Side-chain preferences of a nanobody against O67189

The surface this nanobody covered on its target, the protein with UniProt accession O67189, was mostly helical, with leucines and aromatic residues set among many lysines, glutamines and glutamates. All structures and binding effects described here were computed, and none were measured.

Target sequence: METTIFQFQKTFFTKPPKERVFVLHGEEQYLIRTFLSKLKEKYGENYTVLWGDEISEEEFYTALSETSIFGGSKEKAVVIYNFGDFLKKLGRKKKEKERLIKVLRNVKSNYVFIVYDAKLQKQELSSEPLKSVASFGGIVVANRLSKERIKQLVLKKFKEKGINVENDALEYLLQLTGYNLMELKLEVEKLIDYASEKKILTLDEVKRVAFSVSENVNVFEFVDLLLLKDYEKALKVLDSLISFGIHPLQIMKILSSYALKLYTLKRLEEKGEDLNKAMESVGIKNNFLKMKFKSYLKANSKEDLKNLILSLQRIDAFSKLYFQDTVQLLRDFLTSRLEREVVKNTSHGG

Starting nanobody: QLQLVETGGGLVKPGGSLRLSCVVSGFTFSSYDMAWVRQAPGKELEWVSDIVQSGEWTYYADSVKGRFTISTDNAKNTLYLQMSSLKPEDTAVYYCARDTFWEGSPFDYWGQGTQVTVSS

Modelled complex:
């Protein structure tokens, strides 16, 4: 079956379907996270997470074939991240794919949720094993919410806290974040803390507070510092992210995405394309992000970006092939870059 | 036990009016945001309207703005949707729902729905 995440959430928690295996994908990742949060609340200790890039084939099949007969609870929810990486480990052998499809088809008492961090293309959904999952299980899509709905949700949150936000301040905040709900949640929470006694937010206050008072260190601050070549501060922020429990692969994903976008923008500029149009073609529509990306383009040559991409690919490969700590590989990369800058400055004399 | 029960649906001619009601029990009604969500035949669920009860703020989808009015009667624990200037495109099952979207539980409780049919 195919359905939307709103329809699926409406029915799953009241009249669960007979299907046991579901693929969750889409552009609105916030909706997937909220569904999984409710799922974790329902299943408690029977909620299990598998990382496809970290788990062995045998551990994967054991987790899926394990029944509620063990442990006293009859039903479990198994959530699988990075399933594409698991599929790469299986390789191209027909017997391995057939075994996987058979195991997924025969899930009886548990629910299995295969979670993607993006919207899947038609070709991906038409390929095995997902083609078979579509027939015996379900495909659940989290489509992007309308800008109207996102604006309404942000307004509701401010009003819930008794905070009056000026219309131009609200529109600035929405544009700044590109209507991204995950970013909006963080910025709105910061603005609520800022305005907790004053109970009003003006445009100037939003401009001053948003991104300037990030008390919750996030991956975007790390990426910003790295791309502006402030490696010393980047190392400190990396340590903070790890202490807050941010998954290293989330850091790698965002940094790789930015590096690839910047490299693409360099190529488009060489072809004579308008920079503003080029930025929109790679999904950068927010004016604040456009200004940041202009700064990143100034700080990095095309060769710098190529070398960064190659370094990130090597870190990813070593993390997977040799089971090395992704965080330490990132630290080693940054430390090497910092040491290289010191040698360069000493050699040139300034 | 949480219950949301919609009533007031029916058949109405284009240009007509209808008032939907949702009687709520099992939680402090005035402490939560409430919403109307609809599903036309063969279509996805569509958000229609919200009310933030702490400040009596109302929000509407562009498709219904100026024609629909969301309201509450806290003494009766009842959510209303006053619909006017109805169009055939308004034909749907209408659900009331509790809206906790921002806290990570979007529309965490739903009614069973009431059918609205707009036709000649």

Numbering runs sequentially along each chain, without an antibody scheme. Each mutant was made from and compared with the parent sequence, meaning the best design at that point.

Mutant 1. S105N changed a CDR3 serine whose contacts were unknown, because the starting nanobody could not be placed reliably on the target. Predicted binding moved in neither direction, and the edit was dropped. The placement stayed uncertain, leaving no contacts to interpret.

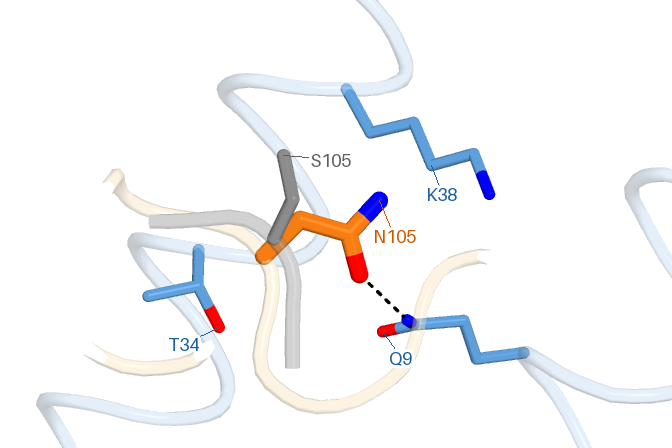
S105N near target Gln9, Thr34 and Lys38, with the old side chain gray, the new one orange and target residues blue. The close-ups each come from a single predicted structure, whose polar contacts are dashed; the text goes by what most predictions agree on, which may be fewer bonds.

Mutant 2. W57L replaced a CDR2 tryptophan, also without known partners. Relative to the parent sequence, it did not appreciably alter the modelled association and was not kept. This mutant also lacked a dependable binding mode.

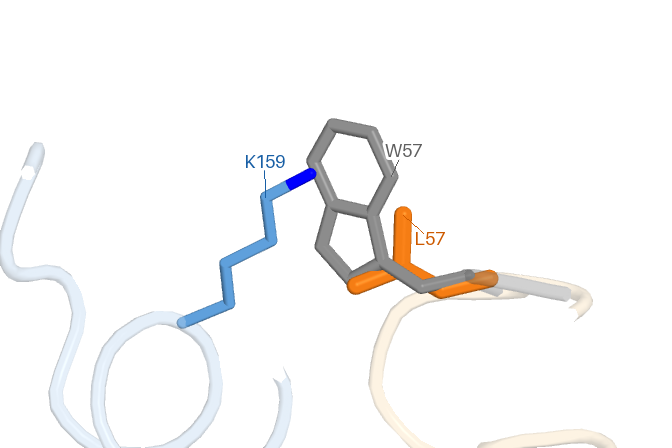
W57L beside target Lys159.

Mutant 3. S105T added a methyl group to the CDR3 serine, whose contacts were still undefined. The predicted grip was tighter than before, and this became the parent sequence. The nanobody now had a credible position, with its Thr105 against target Gln9 and Lys38. Threonine's branched side chain may have supplied packing and loop rigidity that serine and asparagine did not.

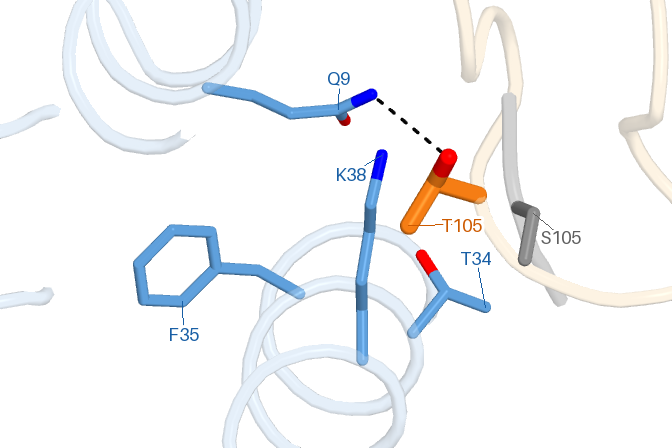
S105T among target Gln9, Thr34, Phe35 and Lys38.

Mutant 4. W102Y replaced a CDR3 tryptophan that lay against target Leu153, Val154, Lys157 and Lys185. It also hydrogen-bonded to the Leu153 backbone and, through its own backbone, to Lys185. What the edit did, basically, was reduce predicted binding sharply, so it was dropped. No reliable placement survived, perhaps because tyrosine could not reproduce the indole's breadth and hydrogen-bond geometry.

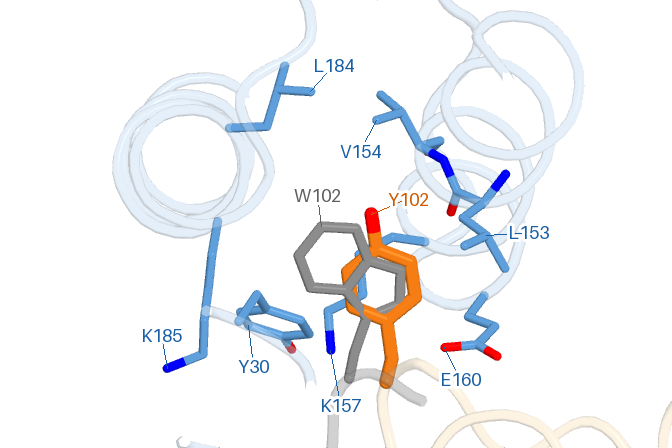
W102Y with target Leu153, Val154, Lys157 and Lys185.

Mutant 5. W57Y and Y59L came together in CDR2, where Trp57 touched target Lys159 and Tyr59 touched target Gln152, Leu155 and Lys156. The computed verdict was a roughly equivalent binder, and the parent sequence stayed. Tyr57 kept its partner, while Leu59 lost target Leu155. Elsewhere, gains included a salt bridge from binder Lys65 to target Glu148, but binder Phe107 lost its backbone hydrogen bond to target Gln9. These changes may have cancelled out.

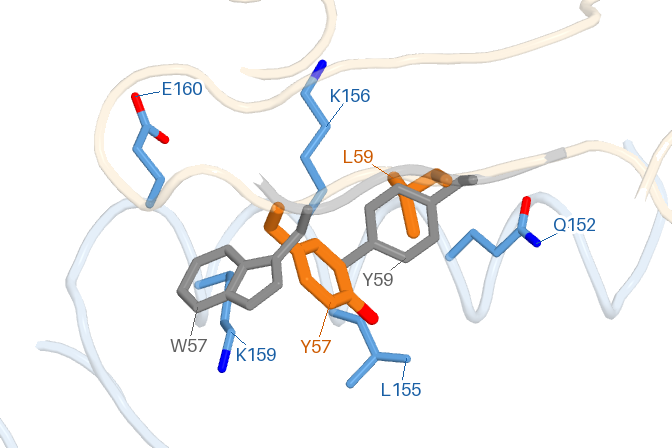
W57Y and Y59L along target Gln152, Leu155, Lys156 and Lys159.

Mutant 6. W102Q and T105W replaced the CDR3 tryptophan seated by target Leu153 and Lys185 and the threonine touching target Gln9 and Lys38. Introduced into the parent sequence, they produced a large loss in predicted binding and were discarded. The complex became uncertain. Given mutant 4, losing the indole could have been enough, but the two effects were not separated.

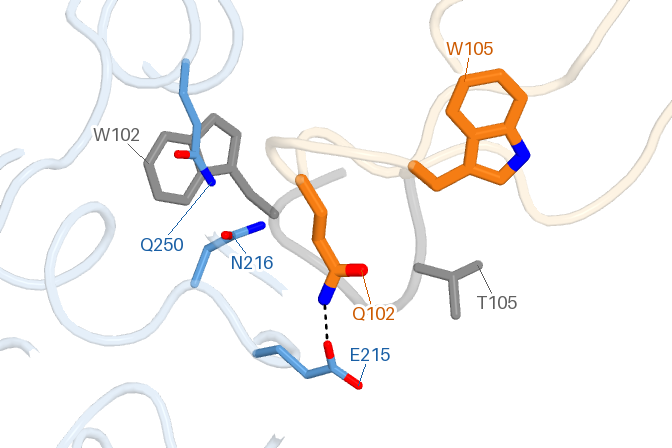
W102Q and T105W near target Glu215, Asn216 and Gln250, with the parent overlaid on the mutant's pose.

Mutant 7. V52T, Q53R and W57Y all fell in CDR2. Val52 had touched target Lys156, binder Gln53 had no consistent partner, and binder Trp57 had rested on target Lys159. Predicted binding moved strongly upward, and all three entered the parent sequence. Thr52 and Tyr57 preserved those contacts, Arg53 formed a salt bridge with target Glu160, and binder Trp102 reached target Leu181. The new charge pair was a plausible contributor, although no edit was tested alone.

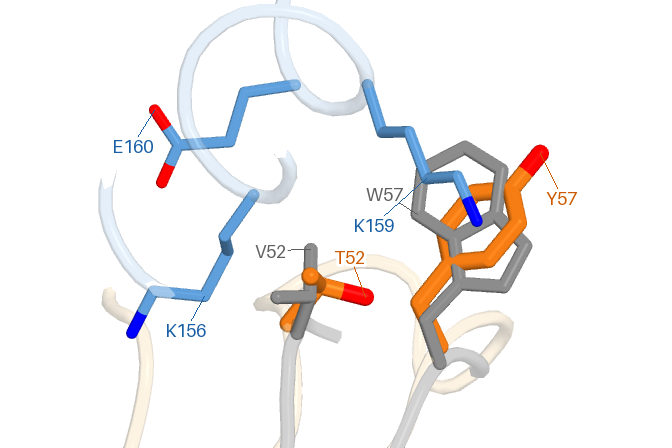
V52T and W57Y beside target Lys156, Lys159 and Glu160.

Mutant 8. D33M removed a CDR1 carboxylate that touched and salt-bridged target Lys156 while sitting near the like charge of target Glu160. Relative to the parent sequence, it greatly weakened the modelled association and was dropped. The nanobody no longer settled convincingly, suggesting that the salt bridge mattered more than any relief from repulsion.

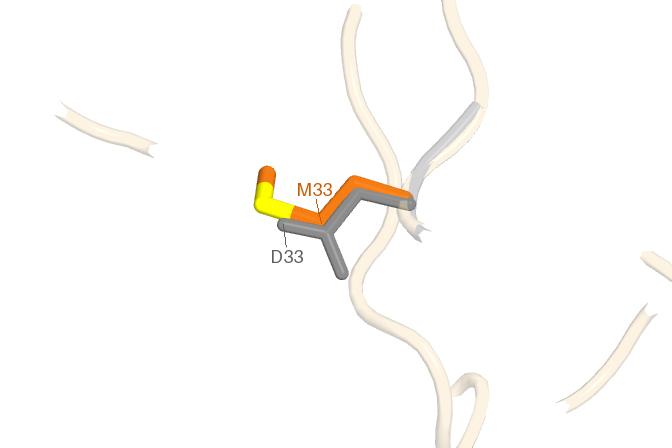
D33M with the parent overlaid on the mutant's pose and no target residue close enough to draw.

Mutant 9. D33E lengthened that same aspartate, the partner of target Lys156, by one methylene. The predicted grip was tighter, and this became the parent sequence. Glu33 kept the salt bridge and now touched target Glu160 despite their shared charge. Binder Thr52 also reached Glu160, and binder Arg53 gained a backbone hydrogen bond to it. The extra length probably preserved the charge pair while letting CDR2 fit more closely.

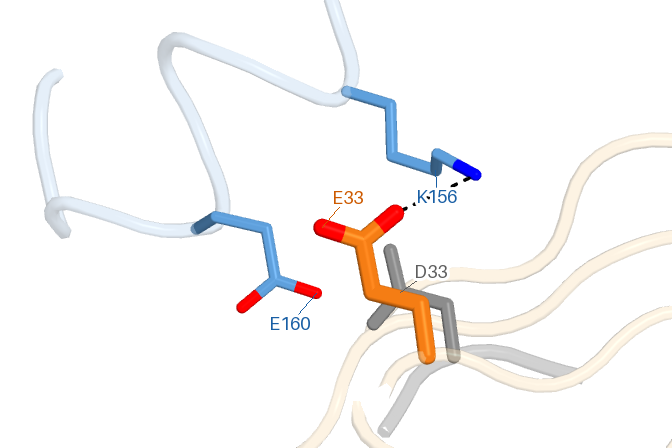
D33E with target Lys156 and Glu160.

Mutant 10. R53N, Y59Q and F101Y were combined. Binder Arg53 had paired with target Glu160, and binder Tyr59 had lain along target Gln152, Leu155 and Lys156. In CDR3, Phe101 had nestled among target Tyr30, Leu31, Leu145, Leu153 and Leu181. The computed verdict was a badly impaired binder, and nothing was kept. Asn53 had no steady partner, and Gln59 retained only target Gln152. Tyr101 lost target Tyr30, Leu31 and Leu181 while gaining Arg149. A hydroxyl may have suited that greasy patch poorly, but the blame could not be divided among the edits.

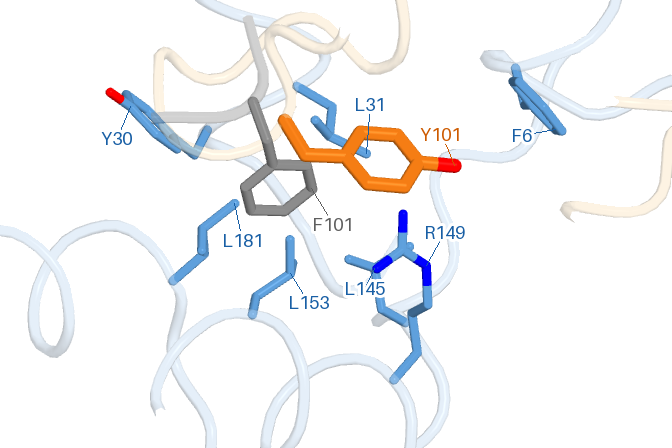
F101Y among target Tyr30, Leu31, Leu145, Arg149, Leu153 and Leu181.

Mutant 11. E103D shortened a CDR3 glutamate that salt-bridged target Lys157. Introduced into the parent sequence, it produced no clear change in expected binding and was not retained. Asp103 kept the bridge but sat near the like charge of target Glu189. Either acid apparently had enough reach.

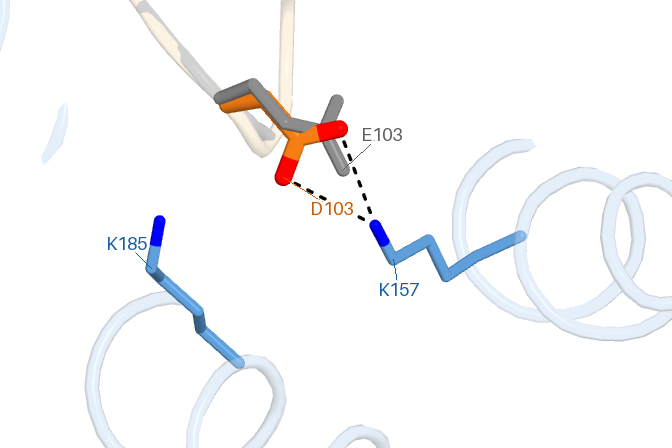
E103D beside target Lys157 and Lys185.

Mutant 12. D99N neutralized a CDR3 aspartate that salt-bridged target Lys156. Predicted binding moved steeply downward, so the aspartate stayed. Asn99 only grazed target Arg149 and Lys156. Because the two side chains are nearly the same size, the lost charge was the likely cause.

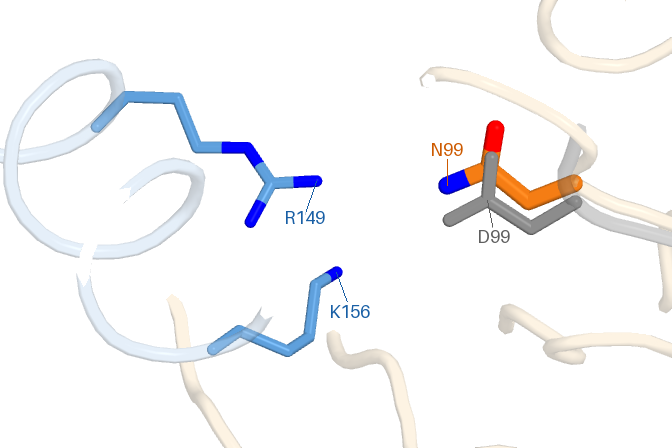
D99N near target Arg149 and Lys156.

Mutant 13. D108E lengthened a CDR3 aspartate whose backbone hydrogen-bonded to target Lys38. Relative to the parent sequence, it severely weakened the predicted association and was dropped. No trustworthy binding mode remained. The backbone contact did not explain this, although aspartate may have helped shape the loop.

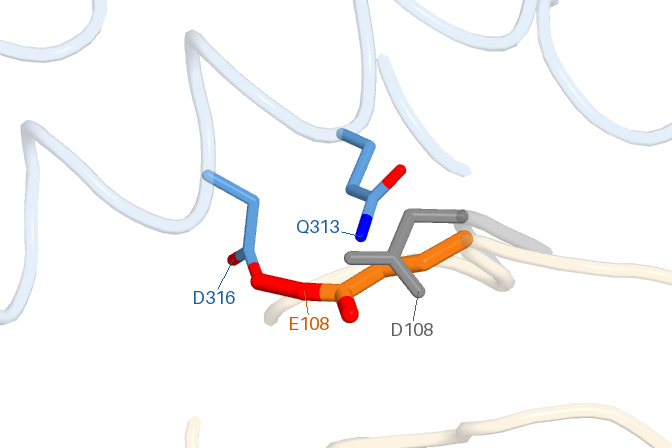
D108E near target Gln313 and Asp316, with the parent overlaid on the mutant's pose.

Mutant 14. T52Y replaced the CDR2 threonine touching target Lys156 and Glu160. The modelled grip was far looser, and the threonine stayed. Tyr52 kept only Glu160. Despite new contacts elsewhere, binder Asp50 lost its packing against target Lys156, and binder Arg53 lost its backbone hydrogen bond to target Glu160. The ring probably crowded a space that had accommodated valine and threonine.

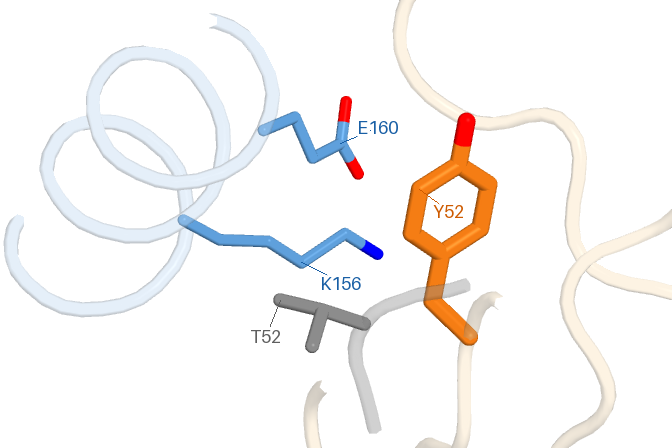
T52Y beside target Lys156 and Glu160.

The best design overall was mutant 9, carrying D33E, V52T, Q53R, W57Y and S105T. It was predicted to bind far better than the start, with a confidently modelled interface.

Final sequence: QLQLVETGGGLVKPGGSLRLSCVVSGFTFSSYEMAWVRQAPGKELEWVSDITRSGEYTYYADSVKGRFTISTDNAKNTLYLQMSSLKPEDTAVYYCARDTFWEGTPFDYWGQGTQVTVSS

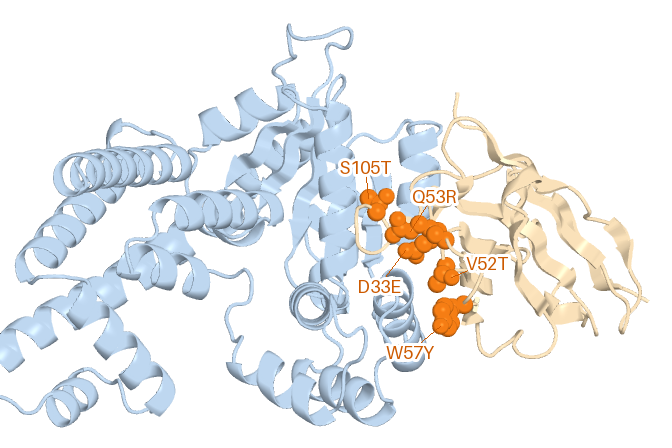
The whole final complex, with the target pale blue, the binder pale orange and side chains that differ from the start as orange spheres.

Against this target, the predictions favored a hydrophobic CDR3 anchor surrounded by matched charges. Binder Phe101 and Trp102 occupied the leucine-rich patch, and a small branched Thr105 sat against target Thr34 and Lys38. Target Lys156 called for acids at binder positions 33 and 99, preferably glutamate at 33, while target Lys157 accepted either acid at binder position 103. In CDR2, the favored combination was a compact Thr52, Tyr57, and Arg53 facing target Glu160.

The predictions argued against neutralizing binder positions 33 or 99, replacing Trp102, putting a bulky ring at 52 or lengthening Asp108. Tyrosine at 101, tryptophan at 105, asparagine at 53 and glutamine at 59 also deserve caution, although each was tested only alongside other edits.